The target is a ChrB C-terminal domain-containing protein from Pseudomonadota.

Target sequence: MLSPGEPQAVDGAIALLDRASYQARTWATRRHLWVDRAASAWLIKRFIDPQASFLWLDSPADCPADALGFDFDLATFTHIGDRVMFEVLRASFGVGNDKGLMGLGAMVHALDVGGSFVPEAAGFEAMLGGVRQRVADDDHLMREIGAVLDSLYLHFSGESQPARGKNKEIT

Starting minibinder sequence: NEFYENQIEIMASLMEQLKGVIEAAEAAGETGTEDYQIYRELYDQAEKNRDTYKEKLEEALAQ

Predicted structure:
Amino acid sequence: MLSPGEPQAVDGAIALLDRASYQARTWATRRHLWVDRAASAWLIKRFIDPQASFLWLDSPADCPADALGFDFDLATFTHIGDRVMFEVLRASFGVGNDKGLMGLGAMVHALDVGGSFVPEAAGFEAMLGGVRQRVADDDHLMREIGAVLDSLYLHFSGESQPARGKNKEIT
Amino acid sequence: NEFYENQIEIMASLMEQLKGVIEAAEAAGETGTEDYQIYRELYDQAEKNRDTYKEKLEEALAQ
Repeated sequence: MLSPGEPQAVDGAIALLDRASYQARTWATRRHLWVDRAASAWLIKRFIDPQASFLWLDSPADCPADALGFDFDLATFTHIGDRVMFEVLRASFGVGNDKGLMGLGAMVHALDVGGSFVPEAAGFEAMLGGVRQRVADDDHLMREIGAVLDSLYLHFSGESQPARGKNKEIT
Repeated sequence: NEFYENQIEIMASLMEQLKGVIEAAEAAGETGTEDYQIYRELYDQAEKNRDTYKEKLEEALAQ
């Protein structure tokens, strides 16, 4: 008989939020995305829920009943202390102790909270600002800034980028 | 009200999963990590939000 309070046998793995419960969902946050919410939407789409649909709300009160809210009061996922939403989502779903996500997280934290210097941060913020002035809405914003974040992810992932990066996976 | 009921269910599901994660970390003695602090704080916030929605549901049903 197992002792009271003892977890069932776990093969060295720590239980994380079950991504299966978060697939093909509608995710919602306030419109007019900036650094953290844009990076968080990117993380959701790339690593948590590849079939995510996004709603960019005029007001938190407009959040649909079955949507997963992030980064507003009473949202499913909210800011925790001085942490940015990107950090909360990364930890909650156990995505990425890899260099790429750690680097992106540091960049987002530096821009949103401050405290450390990340050389890429000012460039990303300038690009985000420029894209925001050119596009009509957050859907268009995310298509463009998503590609920038994809590129920064690869940048932070590799200190020595081999010239052969496309040879084995893509013709 | 369907909105409040759905949000309560979402928060309860999040709390249940976080409880499992927290208990596993505590059993392993890994309570000094940044991730553990995030799990604890997120659980507490989800509980507060769930209770807020329960109050709103009770208010809506009392009208």

All structures and effects on binding described here are computed estimates, and none was measured.

## Trial 1: N49S/T52W

Introduced into the binder, N49S/T52W left the predicted affinity about the same. Both positions, on the binder's second helix, still packed against target L74, but the shorter serine lost the hydrogen bond to the backbone of target A75, and the tryptophan found no new partner. Binder Q7 also lost its bond to target A67. The starting sequence remained the working design.

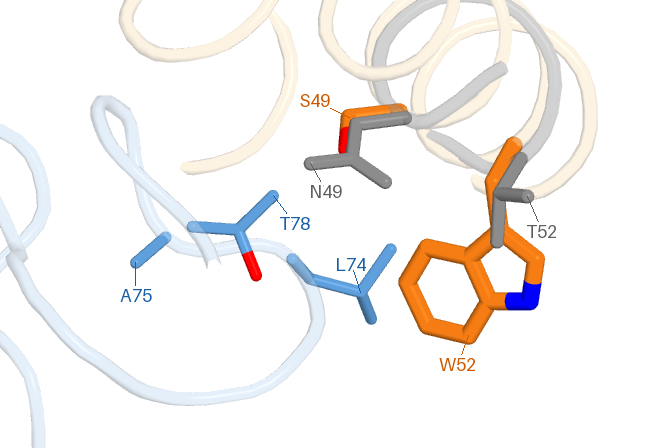
N49S/T52W near target L74, A75 and T78, with old side chains in gray, new ones in orange and target residues in blue. In every panel, a dashed line is a polar contact in that particular model; a bond that most other predictions lack is treated as absent in the text.

## Trial 2: E41W/Y53V

With E41W/Y53V, the binder was predicted to hold the target far less firmly. On the second helix, E41 had packed against target I80 and formed a salt bridge with target R83, while Y53 had packed against target L74 and hydrogen-bonded to its backbone. Tryptophan lacks the charge and valine the hydroxyl, so either could have been costly. The variant could not be placed reliably on the target and was dropped.

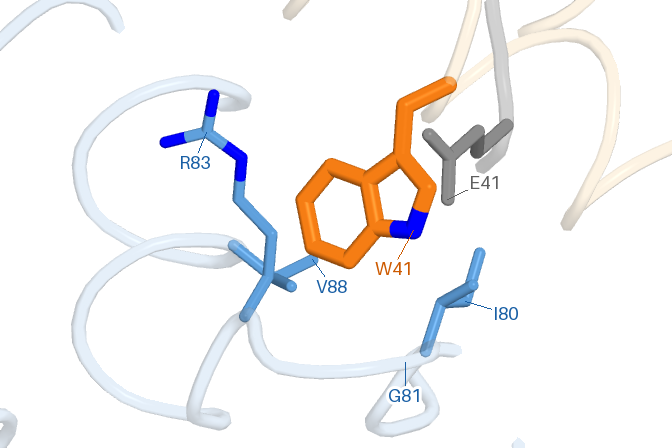
E41W with target I80, G81, R83 and V88.

## Trial 3: Q7M/L14M

The predicted effect of Q7M/L14M on binding was strongly negative. On the first helix, Q7 had hydrogen-bonded to the backbone of target A65 and A67, and L14 had nestled against target L17, T76 and F77. Methionine cannot replace the glutamine amide as a hydrogen-bond donor, and it is more flexible than leucine. Both are plausible costs, though the variant's position was too uncertain to show either. It was discarded.

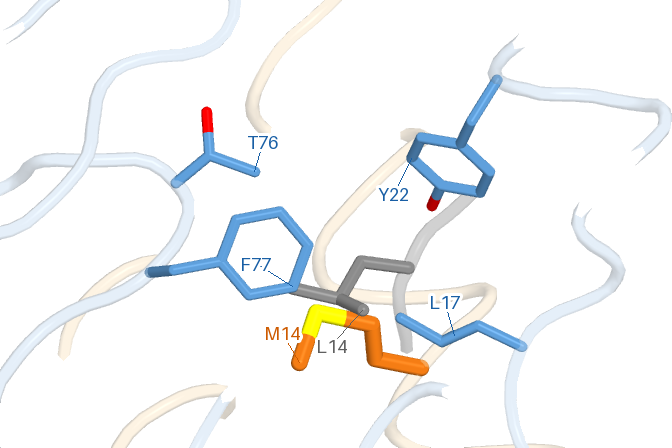
L14M with target L17, Y22, T76 and F77.

## Trial 4: N6Y/Q45S

The prediction placed N6Y/Q45S below the working design. Binder N6 had rested against target A65, and binder Q45 had only grazed target T78 and I80. A tyrosine ring may have been too bulky beside that alanine, but no dependable model of the complex emerged, and the shortening at position 45 could also have mattered. Neither substitution was kept.

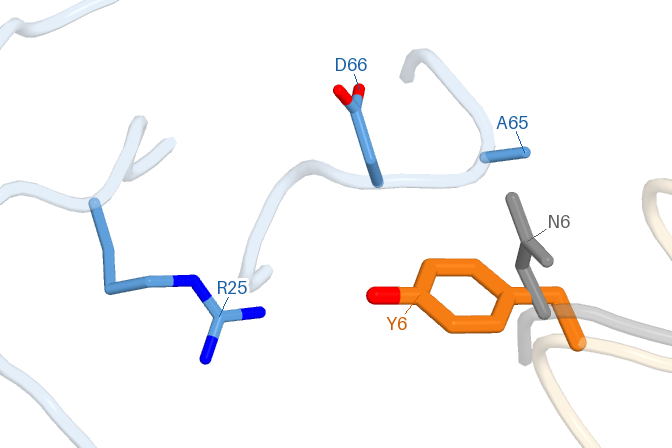
N6Y with target R25, A65 and D66.

## Trial 5: E41R/K56Y

For E41R/K56Y, the predicted binding outlook was much poorer. Arginine put a positive charge where binder E41 had paired with target R83, so repulsion is a reasonable inference. Binder K56 had merely brushed target L74, and what tyrosine did there is unknown because the binding arrangement was unresolved. The working design stayed as it was.

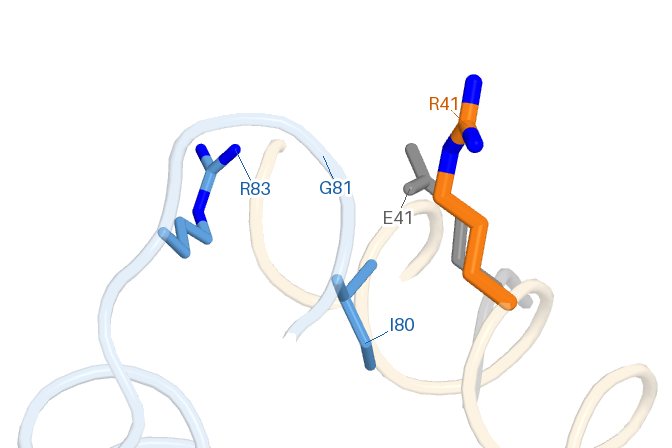
E41R with target I80, G81 and R83.

## Trial 6: F3M/Q17E

Once in the binder, F3M/Q17E gave an essentially unchanged predicted affinity. Near the start of the first helix, methionine kept the phenylalanine's contact with target A65 but lost target P64. Glutamate preserved the glutamine's packing against target L17 and its bond to the backbone of target D18, and added a hydrogen bond to target Y22. Binder I10 also reached target D66. Gains and losses may have cancelled, and the pair was not adopted.

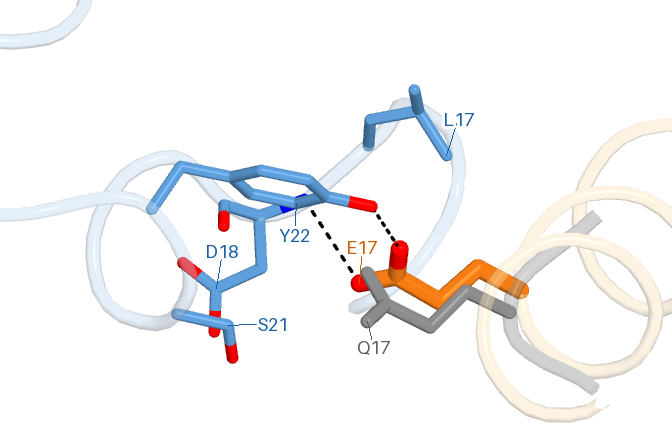
Q17E with target L17, D18, S21 and Y22.

## Trial 7: E2D/Q7H

Carrying E2D/Q7H, the binder was expected to grip the target less firmly. Binder E2 had hardly met target A65, whereas binder Q7 had bonded to the backbone of that loop. Histidine can form hydrogen bonds, but its shorter, stiffer side chain may not reach the same partners. With no trustworthy placement of the variant, this remained conjecture, and the pair was set aside.

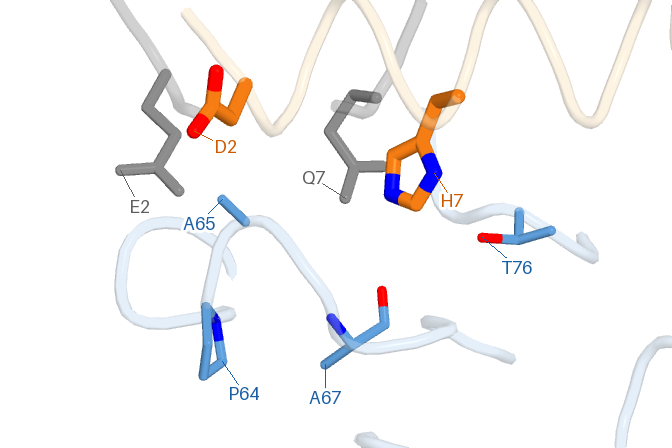
E2D/Q7H with target P64, A65, A67 and T76.

## Trial 8: G20K/Y39L

The computed effect of G20K/Y39L on binding was positive. On the second helix, leucine gave up the tyrosine's hydrogen bond to the backbone of target A91 and packed against target S92. Binder D35 settled against target A91, and binder Q17 gained a hydrogen bond to target Y22.

Position 20 made no lasting target contact with either residue, but lysine favors a helix more than glycine does and may have steadied the first helix. Either substitution could have contributed, and both entered the working design.

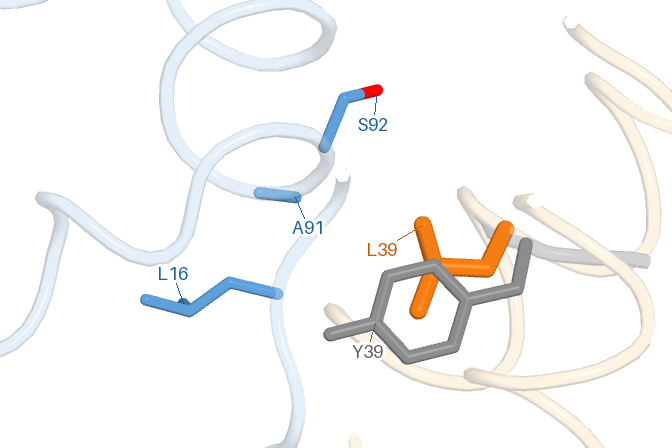
Y39L with target L16, A91 and S92.

## Trial 9: L39N/Y53D

L39N/Y53D ranked far below the working design in predicted binding. Asparagine replaced the leucine's packing against target S92 with a hydrogen bond, while aspartate lost both the tyrosine's packing and its backbone bond at target L74. Binder Q17 switched its hydrogen bond from target Y22 to S21. Together with trial 2, this suggested that position 53 needs the tyrosine's reach, although neither trial changed it alone. The variant was dropped.

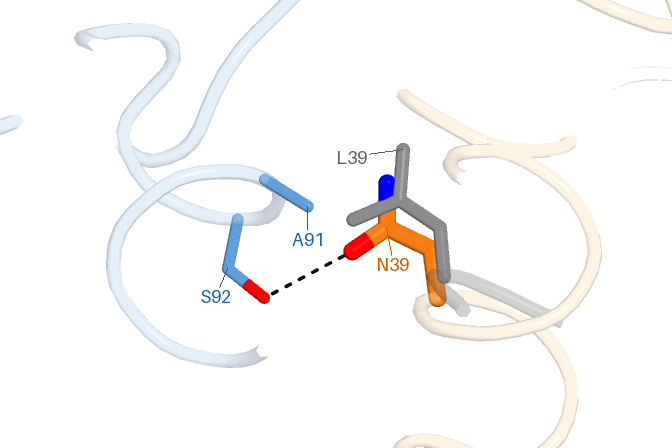
L39N with target A91 and S92.

## Trial 10: N6G/E41D

The modelled outlook for binding with N6G/E41D was favorable. Aspartate, though shorter than glutamate, kept both the packing against target I80 and the salt bridge with target R83. Glycine left little contact with target A65, but neighboring binder Q7 gained a hydrogen bond to the backbone of target P64.

Removing the side chain at position 6 may have let the helix sit closer, which would also fit the result with tyrosine in trial 4. The two effects could not be separated, and both substitutions were carried forward.

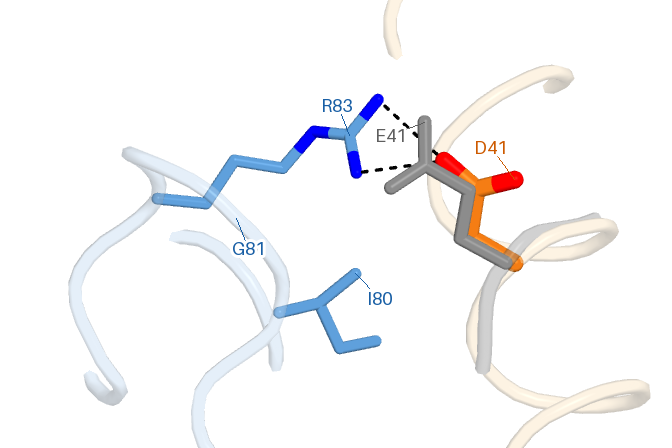
E41D with target I80, G81 and R83.

## Trial 11: E2D/I10T

Placed in the binder, E2D/I10T lowered the predicted affinity. Binder I10 had packed against target D66, L68 and T76, but the smaller, more polar threonine reached only T76. Binder F3 lost target P64, and binder Q7 lost its bonds to target P64 and A67, suggesting that this end of the helix had loosened. E2D, which also appeared in trial 7, removed only a faint contact with target A65 but could not be ruled out. Neither was retained.

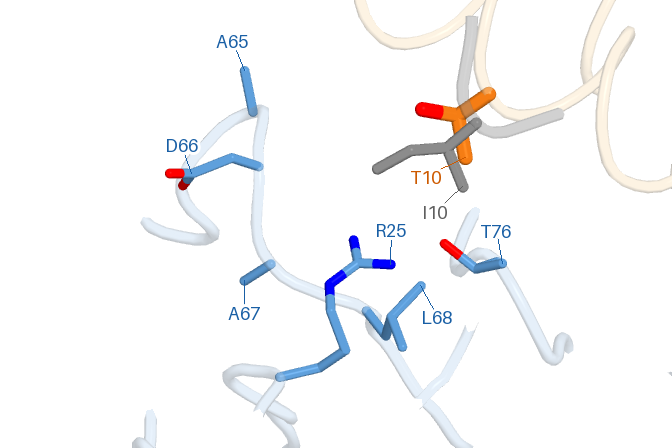
I10T with target R25, A65, D66, A67, L68 and T76.

## Trial 12: M11D/K56N

With M11D/K56N, the binder was predicted to hold the target more firmly. Binder M11 had packed against target T76, which aspartate only skimmed, and asparagine lost the lysine's slight contact with target L74. Contact decreased at both positions, so it does not explain the gain. Both substitutions joined the working design.

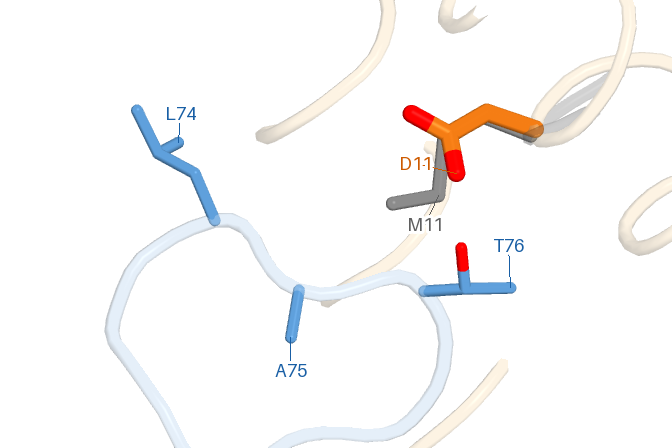
M11D with target L74, A75 and T76.

## Trial 13: E30L/L42M

The expected effect of E30L/L42M on binding was roughly neutral. In the loop between the binder's helices, leucine packed against target G12, A13 and I14, which glutamate had scarcely reached. Methionine kept the contacts of L42 with target F77 and I80 and extended to target V88 and S92. However, binder D35 lost a salt bridge with target R90 and its packing against target A91, perhaps offsetting the gains. The working design was unchanged.

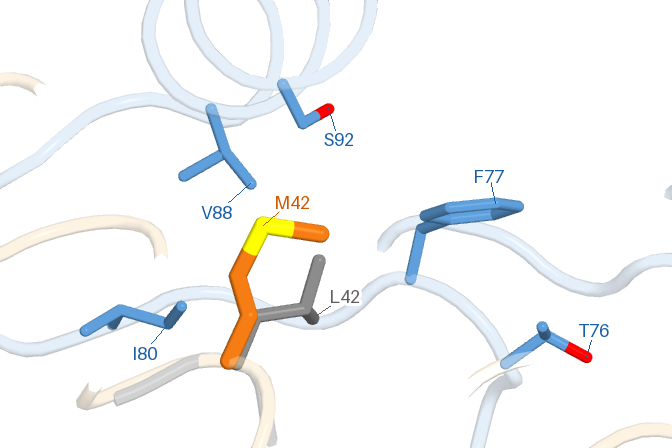
L42M with target T76, F77, I80, V88 and S92.

## Trial 14: V21A/L42M

The calculation put V21A/L42M about level with the working design. Binder M42 again reached target V88 and S92, while on the first helix alanine kept the valine's contact with target A15 but lost target L16. Methionine thus seemed tolerated in both pairings, without evidence that its wider reach helped. Neither substitution was carried forward.

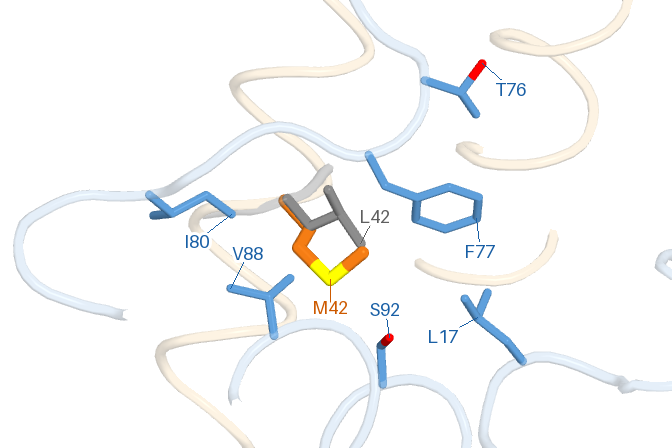
L42M with target L17, T76, F77, I80, V88 and S92.

## Trial 15: E9A/S13D

The predicted binding outlook for E9A/S13D was about neutral. Neither position on the first helix had made a persistent target contact. Alanine still made none, and aspartate only brushed target S21 and Y22, while binder Q17 lost its packing against that tyrosine. Such peripheral positions probably have little influence, and the pair was left out.

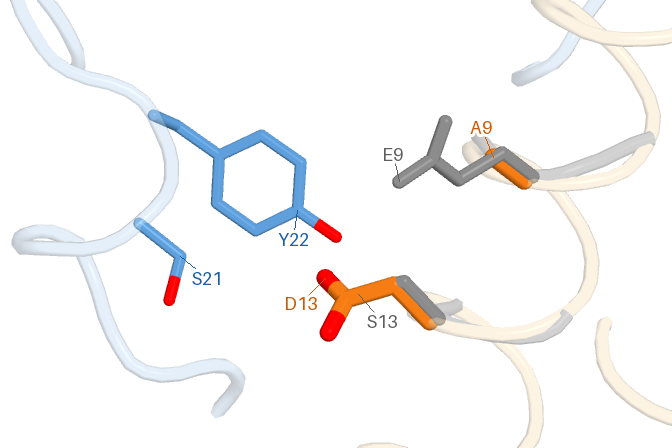
E9A/S13D with target S21 and Y22.

## Trial 16: Q7L/I10V

Built into the binder, Q7L/I10V sharply reduced the predicted affinity. Leucine packed against target A65 but could not make the glutamine's hydrogen bonds to the backbone of target P64, A65 and A67. Valine, like threonine earlier, kept target T76 but lost D66 and L68, and binder F3 lost target C63. Since valine is nonpolar, the shared loss of packing at position 10 more likely reflected size than polarity. The variant was discarded.

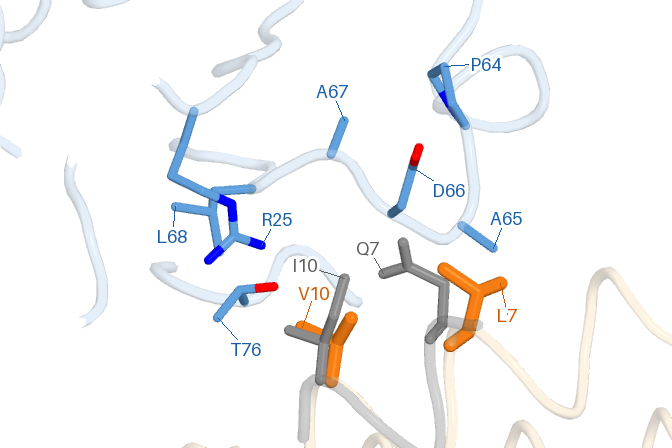
Q7L/I10V with target R25, P64, A65, D66, A67, L68 and T76.

## The final design and what the target favors

The best design overall came from trial 12 and carried N6G/M11D/G20K/Y39L/E41D/K56N. Its predicted binding was far better than that of the starting design, and its interface was modelled with confidence.

Final sequence: NEFYEGQIEIDASLMEQLKKVIEAAEAAGETGTEDYQILRDLYDQAEKNRDTYKENLEEALAQ

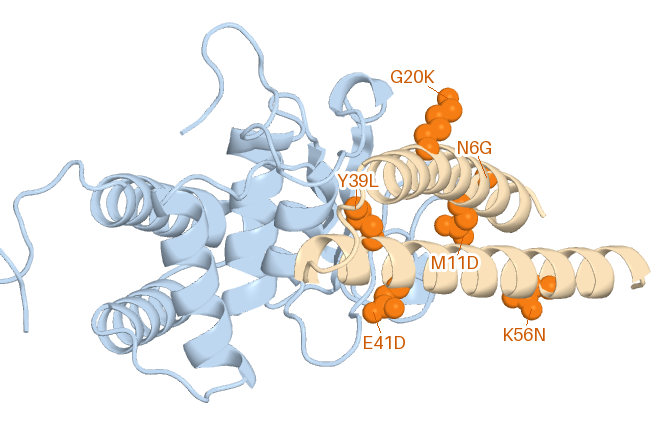
The whole final complex, with the target in pale blue, the binder in pale orange and side chains that differ from the start as orange spheres.

On the binder's first helix, the predictions favored glutamine at position 7, bonding to the backbone of target P64, A65 and A67, and isoleucine at 10, reaching target D66, L68 and T76. Binder F3 packed against the same loop, and a very small residue at 6 was compatible with improvement. Binder L14, L18 and V21 supplied nonpolar packing across target A15, L16, L17, T76 and F77, while binder Q17 bonded to target Y22.

On the second helix, the predictions favored an acid at 41 facing target R83, with binder E34 pairing with the same arginine and binder D35 with target R90. Nonpolar side chains suited positions 38, 39 and 42, against target F77, I80, V88, A91 and S92. Tyrosine at 53 provided both packing and a backbone hydrogen bond at target L74, supported by binder N49 and T52.

Because substitutions always came in pairs, these preferences remain inferences. The predictions argued against replacing binder Q7, shrinking I10 or Y53, removing or reversing the charge at 41, and adding bulk at 6. Extra packing at binder positions 30 and 42 brought no clear predicted benefit.